Scientist: The target is a DUF7709 domain-containing protein from leotiomyceta: MASGPNTDLAALNSAVLGAKMPEITLPDGSKVQTGTVGALLINIRAYNEAYAAGDKGKTAKLEEAMAATLPLLDRVGMFDLFTPDEWIQGANEGRKTVGKLFKEFKAQQSS

The starting design is a 64-residue minibinder: SNEEEIERIREEMRRLRRIIRRLADDLERRLEAGDNPNTYEIEAMLQRLLVEYKELFEALKRLQ

Computed backbone of the complex, before any changes:
Amino acid sequence: MASGPNTDLAALNSAVLGAKMPEITLPDGSKVQTGTVGALLINIRAYNEAYAAGDKGKTAKLEEAMAATLPLLDRVGMFDLFTPDEWIQGANEGRKTVGKLFKEFKAQQSS
Amino acid sequence: SNEEEIERIREEMRRLRRIIRRLADDLERRLEAGDNPNTYEIEAMLQRLLVEYKELFEALKRLQ
């Protein structure tokens, strides 16, 4: 259940990482929740395990968790360098899923 | 000239790309080792460098 962008992401990241993750302020004054890249990487690994097990309920929940990180990761430019197509073309099912989710996220933004 | 500035920006972007990839690899290795609580400084540096890369990318688009 989400109550605000950074507050919800902080709770998500803490749960995934098992530790409280600080917020940092970038040079332009904007704030970024740390642990977001780490949480994504952990959830990708969990996604791969659930996918191999055929656990569709768990993969659906992990897709929601991975999608929650995308607004921040887009804002900091992660996918300008690590392009979605590179992720989709690989053999890692979780990374493929993130790449597809990000393309969907961007398509909804630009209409 | 714009051509000289374009090449300067591309060279800096290549430098940042290498550093960012090393940090991302280090982050992934620490997460695989279960060192999750100690990753926030690496992630903070990674996110700062990604923003710098994005700013250079936008500057490059304006010159082309």

Where do they meet?

Colleague: Two binder helices and their connecting loop cover a site that includes the target's Gly35 to Gly38, where a loop enters a helix, and its hydrophobic Leu41, Val76, Met78, Leu81 and Phe82. These structures and binding effects, however plausible, are computed rather than measured.

Scientist: The first trial changes the binder's first helix. Is Leu31Arg predicted to bind more strongly than the starting design?

Colleague: No, more weakly. Leucine rests against the target's Gly38, Leu41 and Ile42, while the arginine variant has no reliable pose. This greasy patch probably disfavors a charge. The starting design remains the parent sequence, which only an improvement replaces.

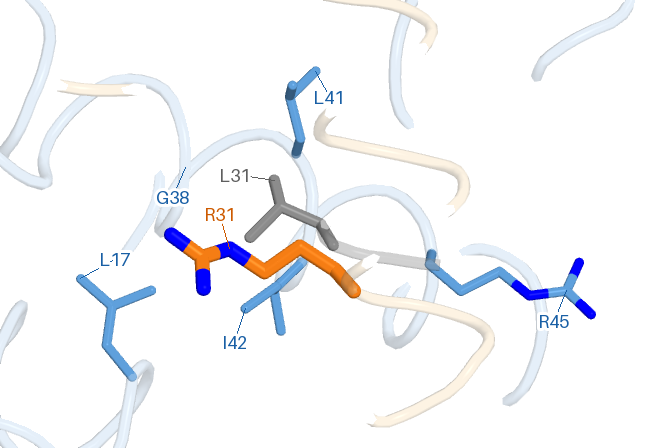
Leu31Arg, with the old side chain gray, the new one orange, and target residues including Leu41 and Ile42 blue. These views use one predicted model apiece and draw its polar contacts as dashes; only those that persist from model to model count as bonds in the text.

Scientist: Does Tyr40Trp, in the second helix, raise, lower or preserve binding?

Colleague: It raises predicted binding greatly and enters the parent sequence. Tyrosine touches the target's Met21 and Pro22, tryptophan only Pro22. Binder Asn36 and Val51 gain hydrogen bonds to the target backbone, though Leu31 loses its own. The larger ring may seat the whole binder better.

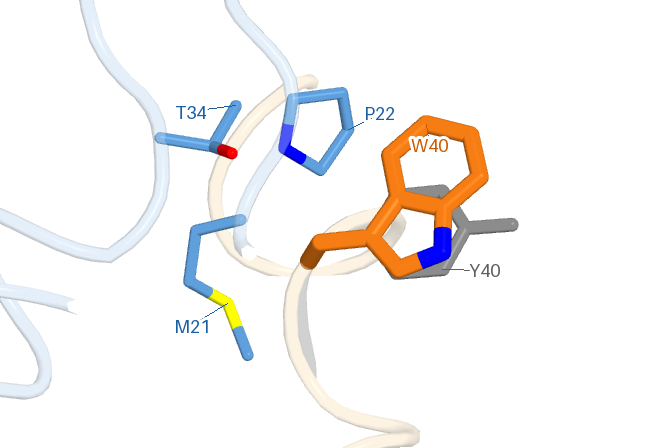
Tyr40Trp beside the target's Met21, Pro22 and Thr34.

Scientist: Does Leu27Tyr, in the first helix, damage binding?

Colleague: It does; predicted binding suffers badly. Leucine meets the target's Val37 and Leu41, whereas tyrosine trades Leu41 for Gly38. Binder Lys54 also loses its hydrogen bond to target Asp74. The ring seems too bulky here.

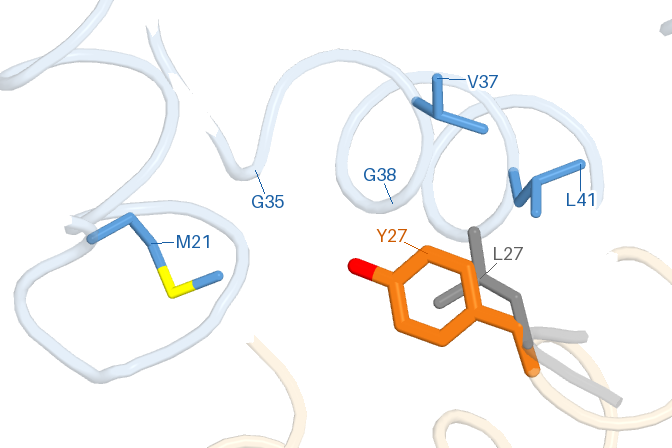
Leu27Tyr with the target's Val37, Gly38 and Leu41.

Scientist: Does Glu43Leu, in the second helix, retain less affinity than the parent sequence?

Colleague: Yes, far less, by prediction. Glutamate hydrogen-bonds to the target backbone from Gly35 through Gly38, where the start of a helix offers amide groups suited to a carboxylate. Leucine's side chain cannot accept such bonds, which may explain why this variant cannot be confidently placed.

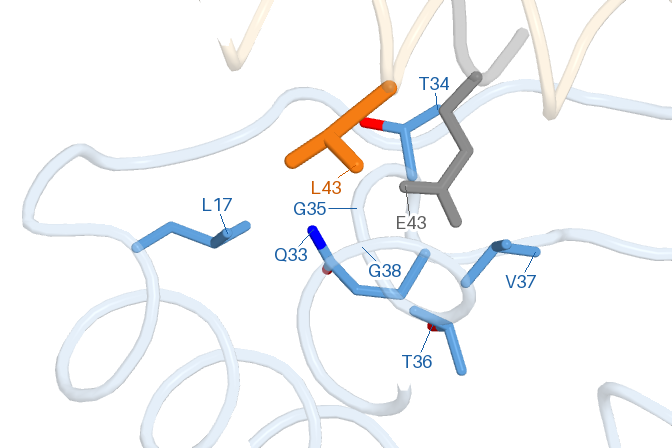
Glu43Leu beside the target's Gly35 through Gly38.

Scientist: Is Glu28Lys, in the first helix, a stronger binder?

Colleague: No, it is predicted to be equivalent, so glutamate stays. The salt bridge to the target's Arg95 disappears, and lysine finds no lasting partner. That bridge apparently contributes little.

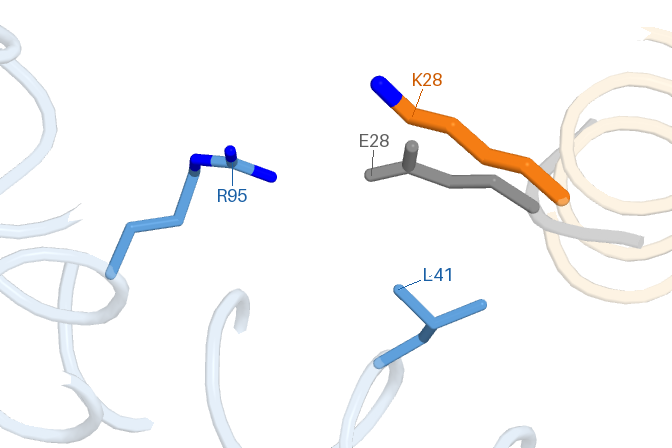
Glu28Lys with the target's Leu41 and Arg95.

Scientist: Does Ala44Ser, in the second helix, raise, lower or preserve binding?

Colleague: It lowers modelled binding. Both residues touch the target's Ile24, but binder Gln47 loses its hydrogen bond to target Gln33, and binder Glu43 stops packing against target Thr36. A hydroxyl may sit poorly against isoleucine and unsettle its neighbors.

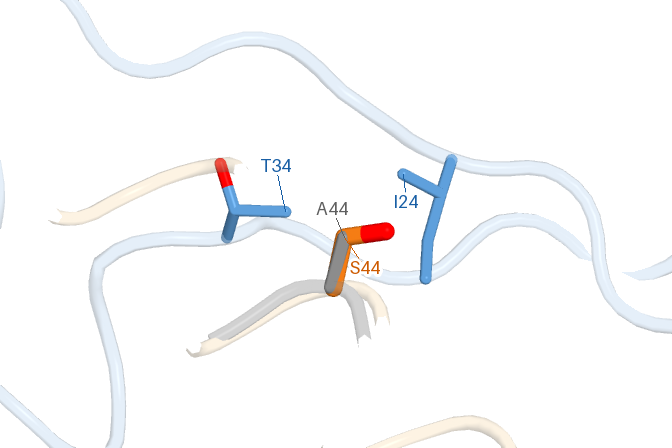
Ala44Ser near the target's Ile24 and Thr34.

Scientist: Do Ala24Leu and Glu28Trp in the first helix, with Asn36Arg in the loop, damage binding?

Colleague: They do; predicted binding suffers. Leucine reaches the target's Phe82, which alanine only grazes. Tryptophan exchanges the bridge to target Arg95 for contact with Leu41 and Arg45. Arginine moves the loop's hydrogen bond from target Leu17 to Val16. The added contacts don't explain the decline, and no single change can be blamed.

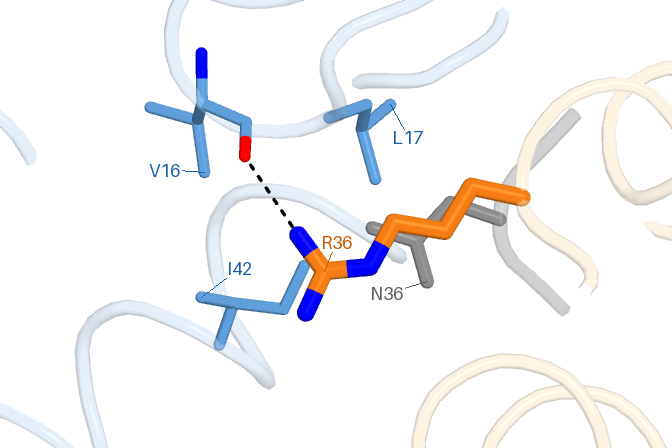
Asn36Arg with the target's Val16, Leu17 and Ile42.

Scientist: Does Glu43Asp retain less affinity than the parent sequence?

Colleague: No, it is predicted to hold more, and it carries forward. Aspartate keeps the hydrogen bonds to the target's Gly35 through Gly38. Binder Trp40 now touches target Thr34, and binder Lys54 bonds to the backbone of target Arg75. The shorter side chain may deliver the same carboxylate with less flexibility to lose.

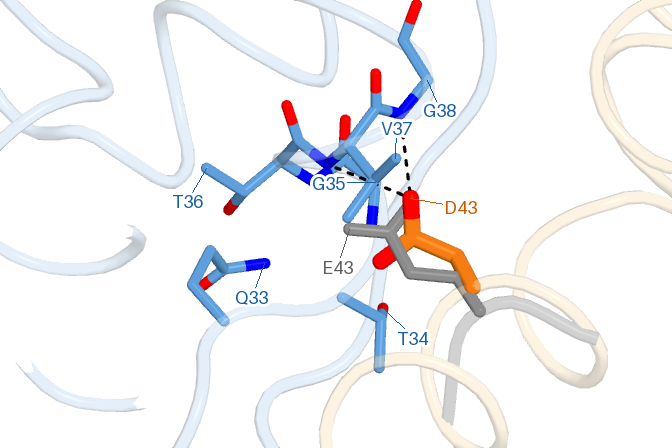
Glu43Asp beside the target's Gln33 through Gly38.

Scientist: Is Trp40Met a stronger binder than this new parent sequence?

Colleague: No, it is predicted to be far weaker. Tryptophan lies across the target's Met21, Pro22 and Thr34, while methionine leaves the binder's placement uncertain. A flexible chain probably cannot replace that broad, rigid face.

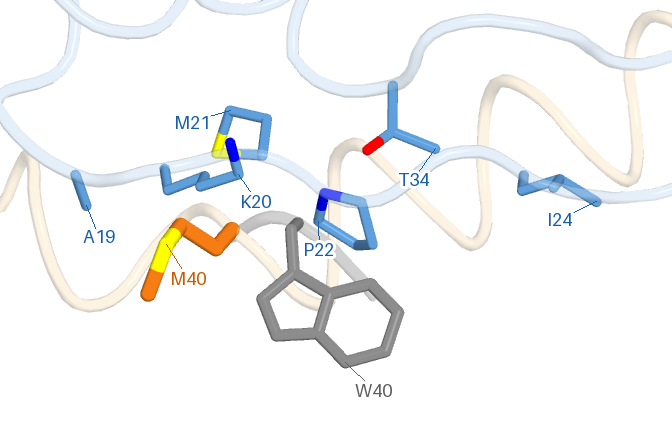
Trp40Met with the target's Met21, Pro22 and Thr34.

Scientist: Does Leu50Phe, in the second helix, raise, lower or preserve binding?

Colleague: It preserves computed binding, so the parent sequence stands. Both side chains contact the target's Val76 and Met78, with phenylalanine swapping Leu81 for Phe82. Binder Phe57 also reaches target Asp80. It looks like an even exchange of packing.

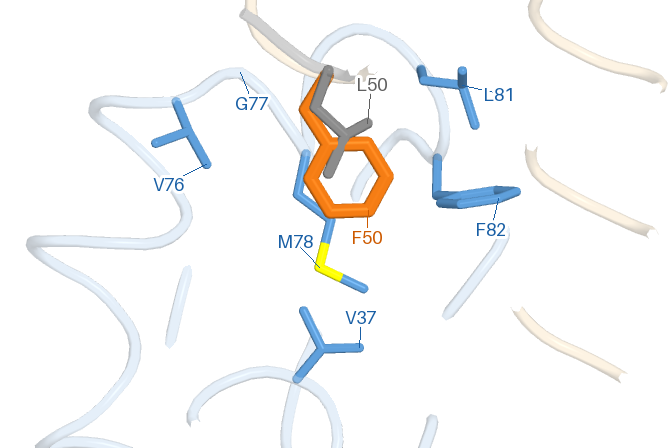
Leu50Phe among the target's Val76, Met78, Leu81 and Phe82.

Scientist: Do Trp40Ser, Asp43Glu and Tyr53Ala, all in the second helix, damage binding?

Colleague: They do; predicted binding falls sharply. Serine keeps only the target's Met21, glutamate hydrogen-bonds only to its Gly35 and Gly38, and alanine still touches its Leu81. Losing aromatic surface plausibly loosens the helix, but the trial doesn't separate the changes.

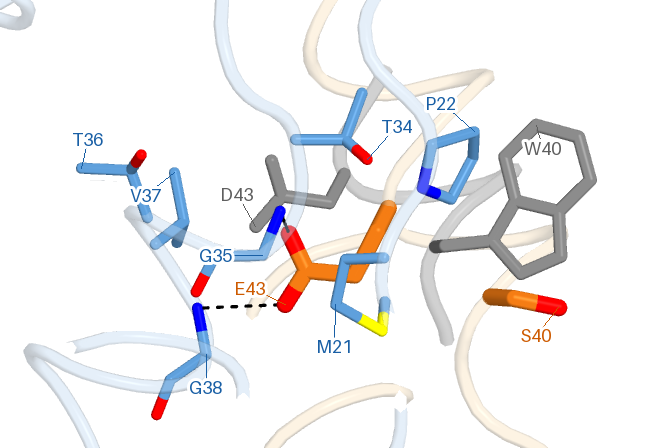
Asp43Glu and Trp40Ser with the target's Met21, Pro22 and Thr34 through Gly38.

Scientist: With Arg17Met and Arg21Leu in the first helix and Val51Leu in the second, does the binder retain less affinity?

Colleague: No, its expected affinity is about the same, and none is kept. Old and new residues touch the target's Leu81, Phe82 and Val76, respectively. Binder position 51 hydrogen-bonds through its backbone, which may explain its tolerance.

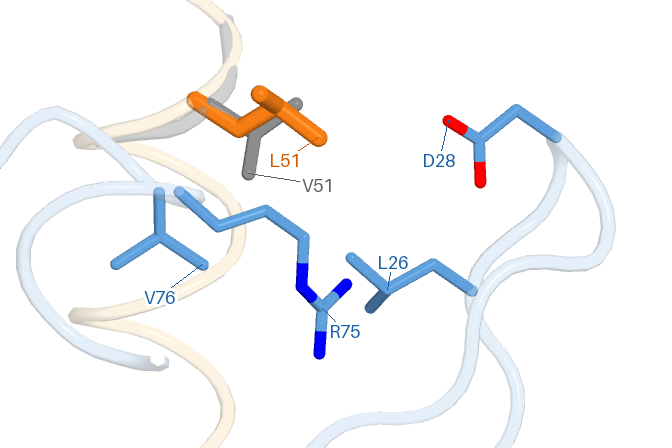
Val51Leu near the target's Leu26, Arg75 and Val76.

Scientist: Do Leu31Gly, Glu32Gln and Leu50Ile together make a stronger binder?

Colleague: No, a far weaker one, by prediction. At the first helix's end, glycine and glutamine merely brush the target's Ile42, giving up Gly38, Leu41 and Arg45. Isoleucine loses target Met78, and the binder shifts. Glycine's lack of a side chain is a plausible cause, but isn't isolated.

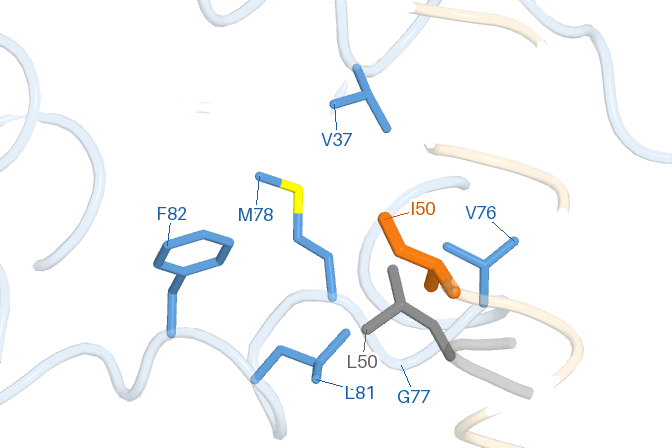
Leu50Ile with the target's Val76, Met78 and Leu81.

Scientist: Does Lys54Glu, in the second helix, raise, lower or preserve binding?

Colleague: It lowers predicted binding greatly. Lysine lies against the target's Gly77 and hydrogen-bonds to the backbone of its Asp74 and Arg75; glutamate yields no dependable pose. The carbonyls at this helix end probably favor a positive donor and repel an acid.

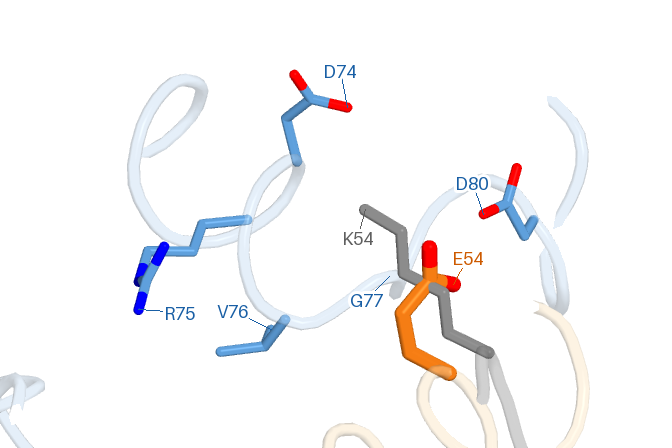
Lys54Glu beside the target's Asp74, Arg75 and Gly77.

Scientist: Does Asn36Phe damage binding?

Colleague: It does; modelled binding suffers severely. Phenylalanine still touches the target's Leu17 and adds Ile42, but loses asparagine's hydrogen bond to the Leu17 backbone. Extra hydrophobic contact apparently cannot replace a compact polar fit in this loop.

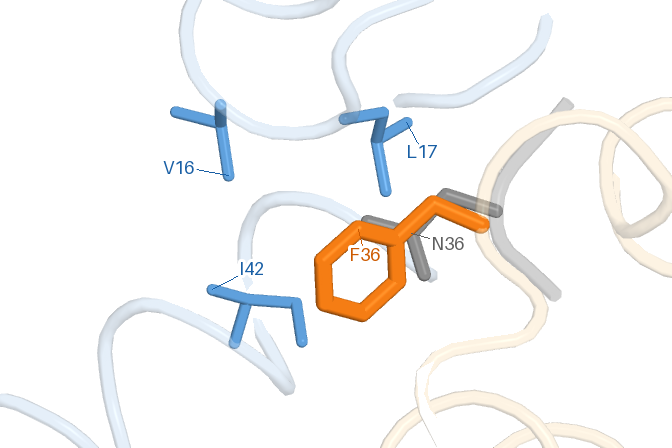
Asn36Phe with the target's Val16, Leu17 and Ile42.

Scientist: With Ala24Val, Leu50Phe and Phe57Ile, does the binder retain less affinity?

Colleague: No, it is predicted to hold more, and all three carry forward. Valine makes fuller contact with the target's Phe82, which binder Phe50 also reaches, though binder Arg21 loses it. Late in the second helix, isoleucine meets target Asp80, where the old phenylalanine has no steady partner. Leu50Phe alone is neutral, so the gain seems to need at least one of its companions.

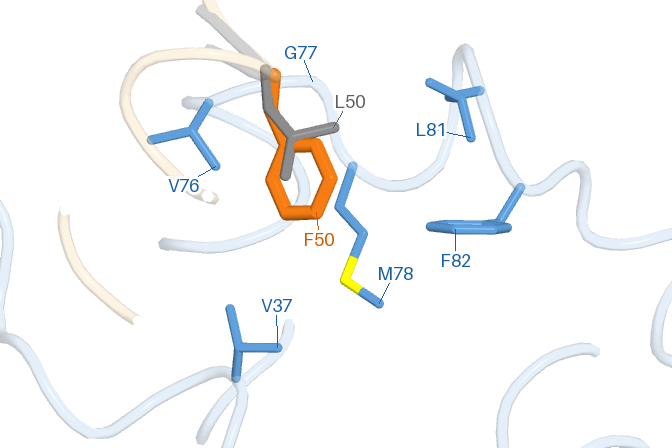
Leu50Phe beside the target's Val76, Met78, Leu81 and Phe82.

Scientist: Which design is best overall?

Colleague: The one carrying Ala24Val, Tyr40Trp, Glu43Asp, Leu50Phe and Phe57Ile. Its interface is confidently modelled, and its predicted binding is far better than the starting design's. Its sequence is: SNEEEIERIREEMRRLRRIIRRLVDDLERRLEAGDNPNTWEIDAMLQRLFVEYKELIEALKRLQ

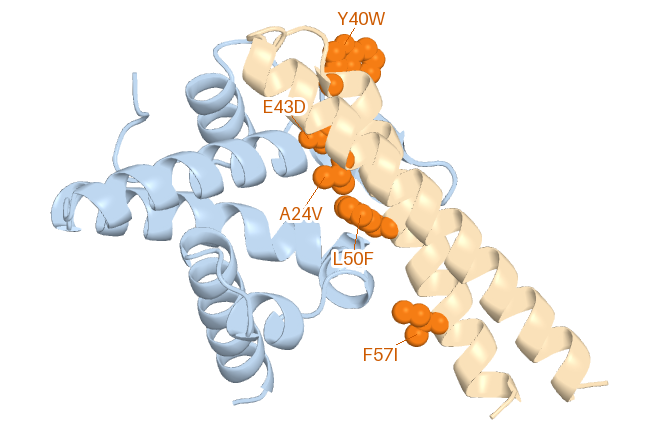
The final complex, with the target pale blue, the binder pale orange, and side chains that differ from the start as orange spheres.

Scientist: What does this target want from a binder?

Colleague: The predictions favor polar side chains matched to the target's exposed backbone. Binder position 43 prefers a carboxylate, aspartate over glutamate, against target Gly35 through Gly38. Binder Lys54 suits the helix end near target Arg75, and binder Asn36 suits the backbone of target Leu17.

Around these anchors, they favor well-sized hydrophobic groups: binder Trp40 against target Pro22 and Thr34, and binder Leu27 and Leu31 along the target helix bearing Val37 and Leu41. Alanine is preferred to serine at binder position 44. Binder Val24, Phe50 and Ile57 are favored as a set, near target Phe82 and Asp80.

Binder positions 17, 21 and 51 tolerate the replacements tried, and 28 tolerates a charge reversal. The predictions argue against tyrosine at 27, arginine at 31, losing the ring at 40, an acid at 54, and trading the hydrogen bonds at 36 or 43 for hydrophobic bulk.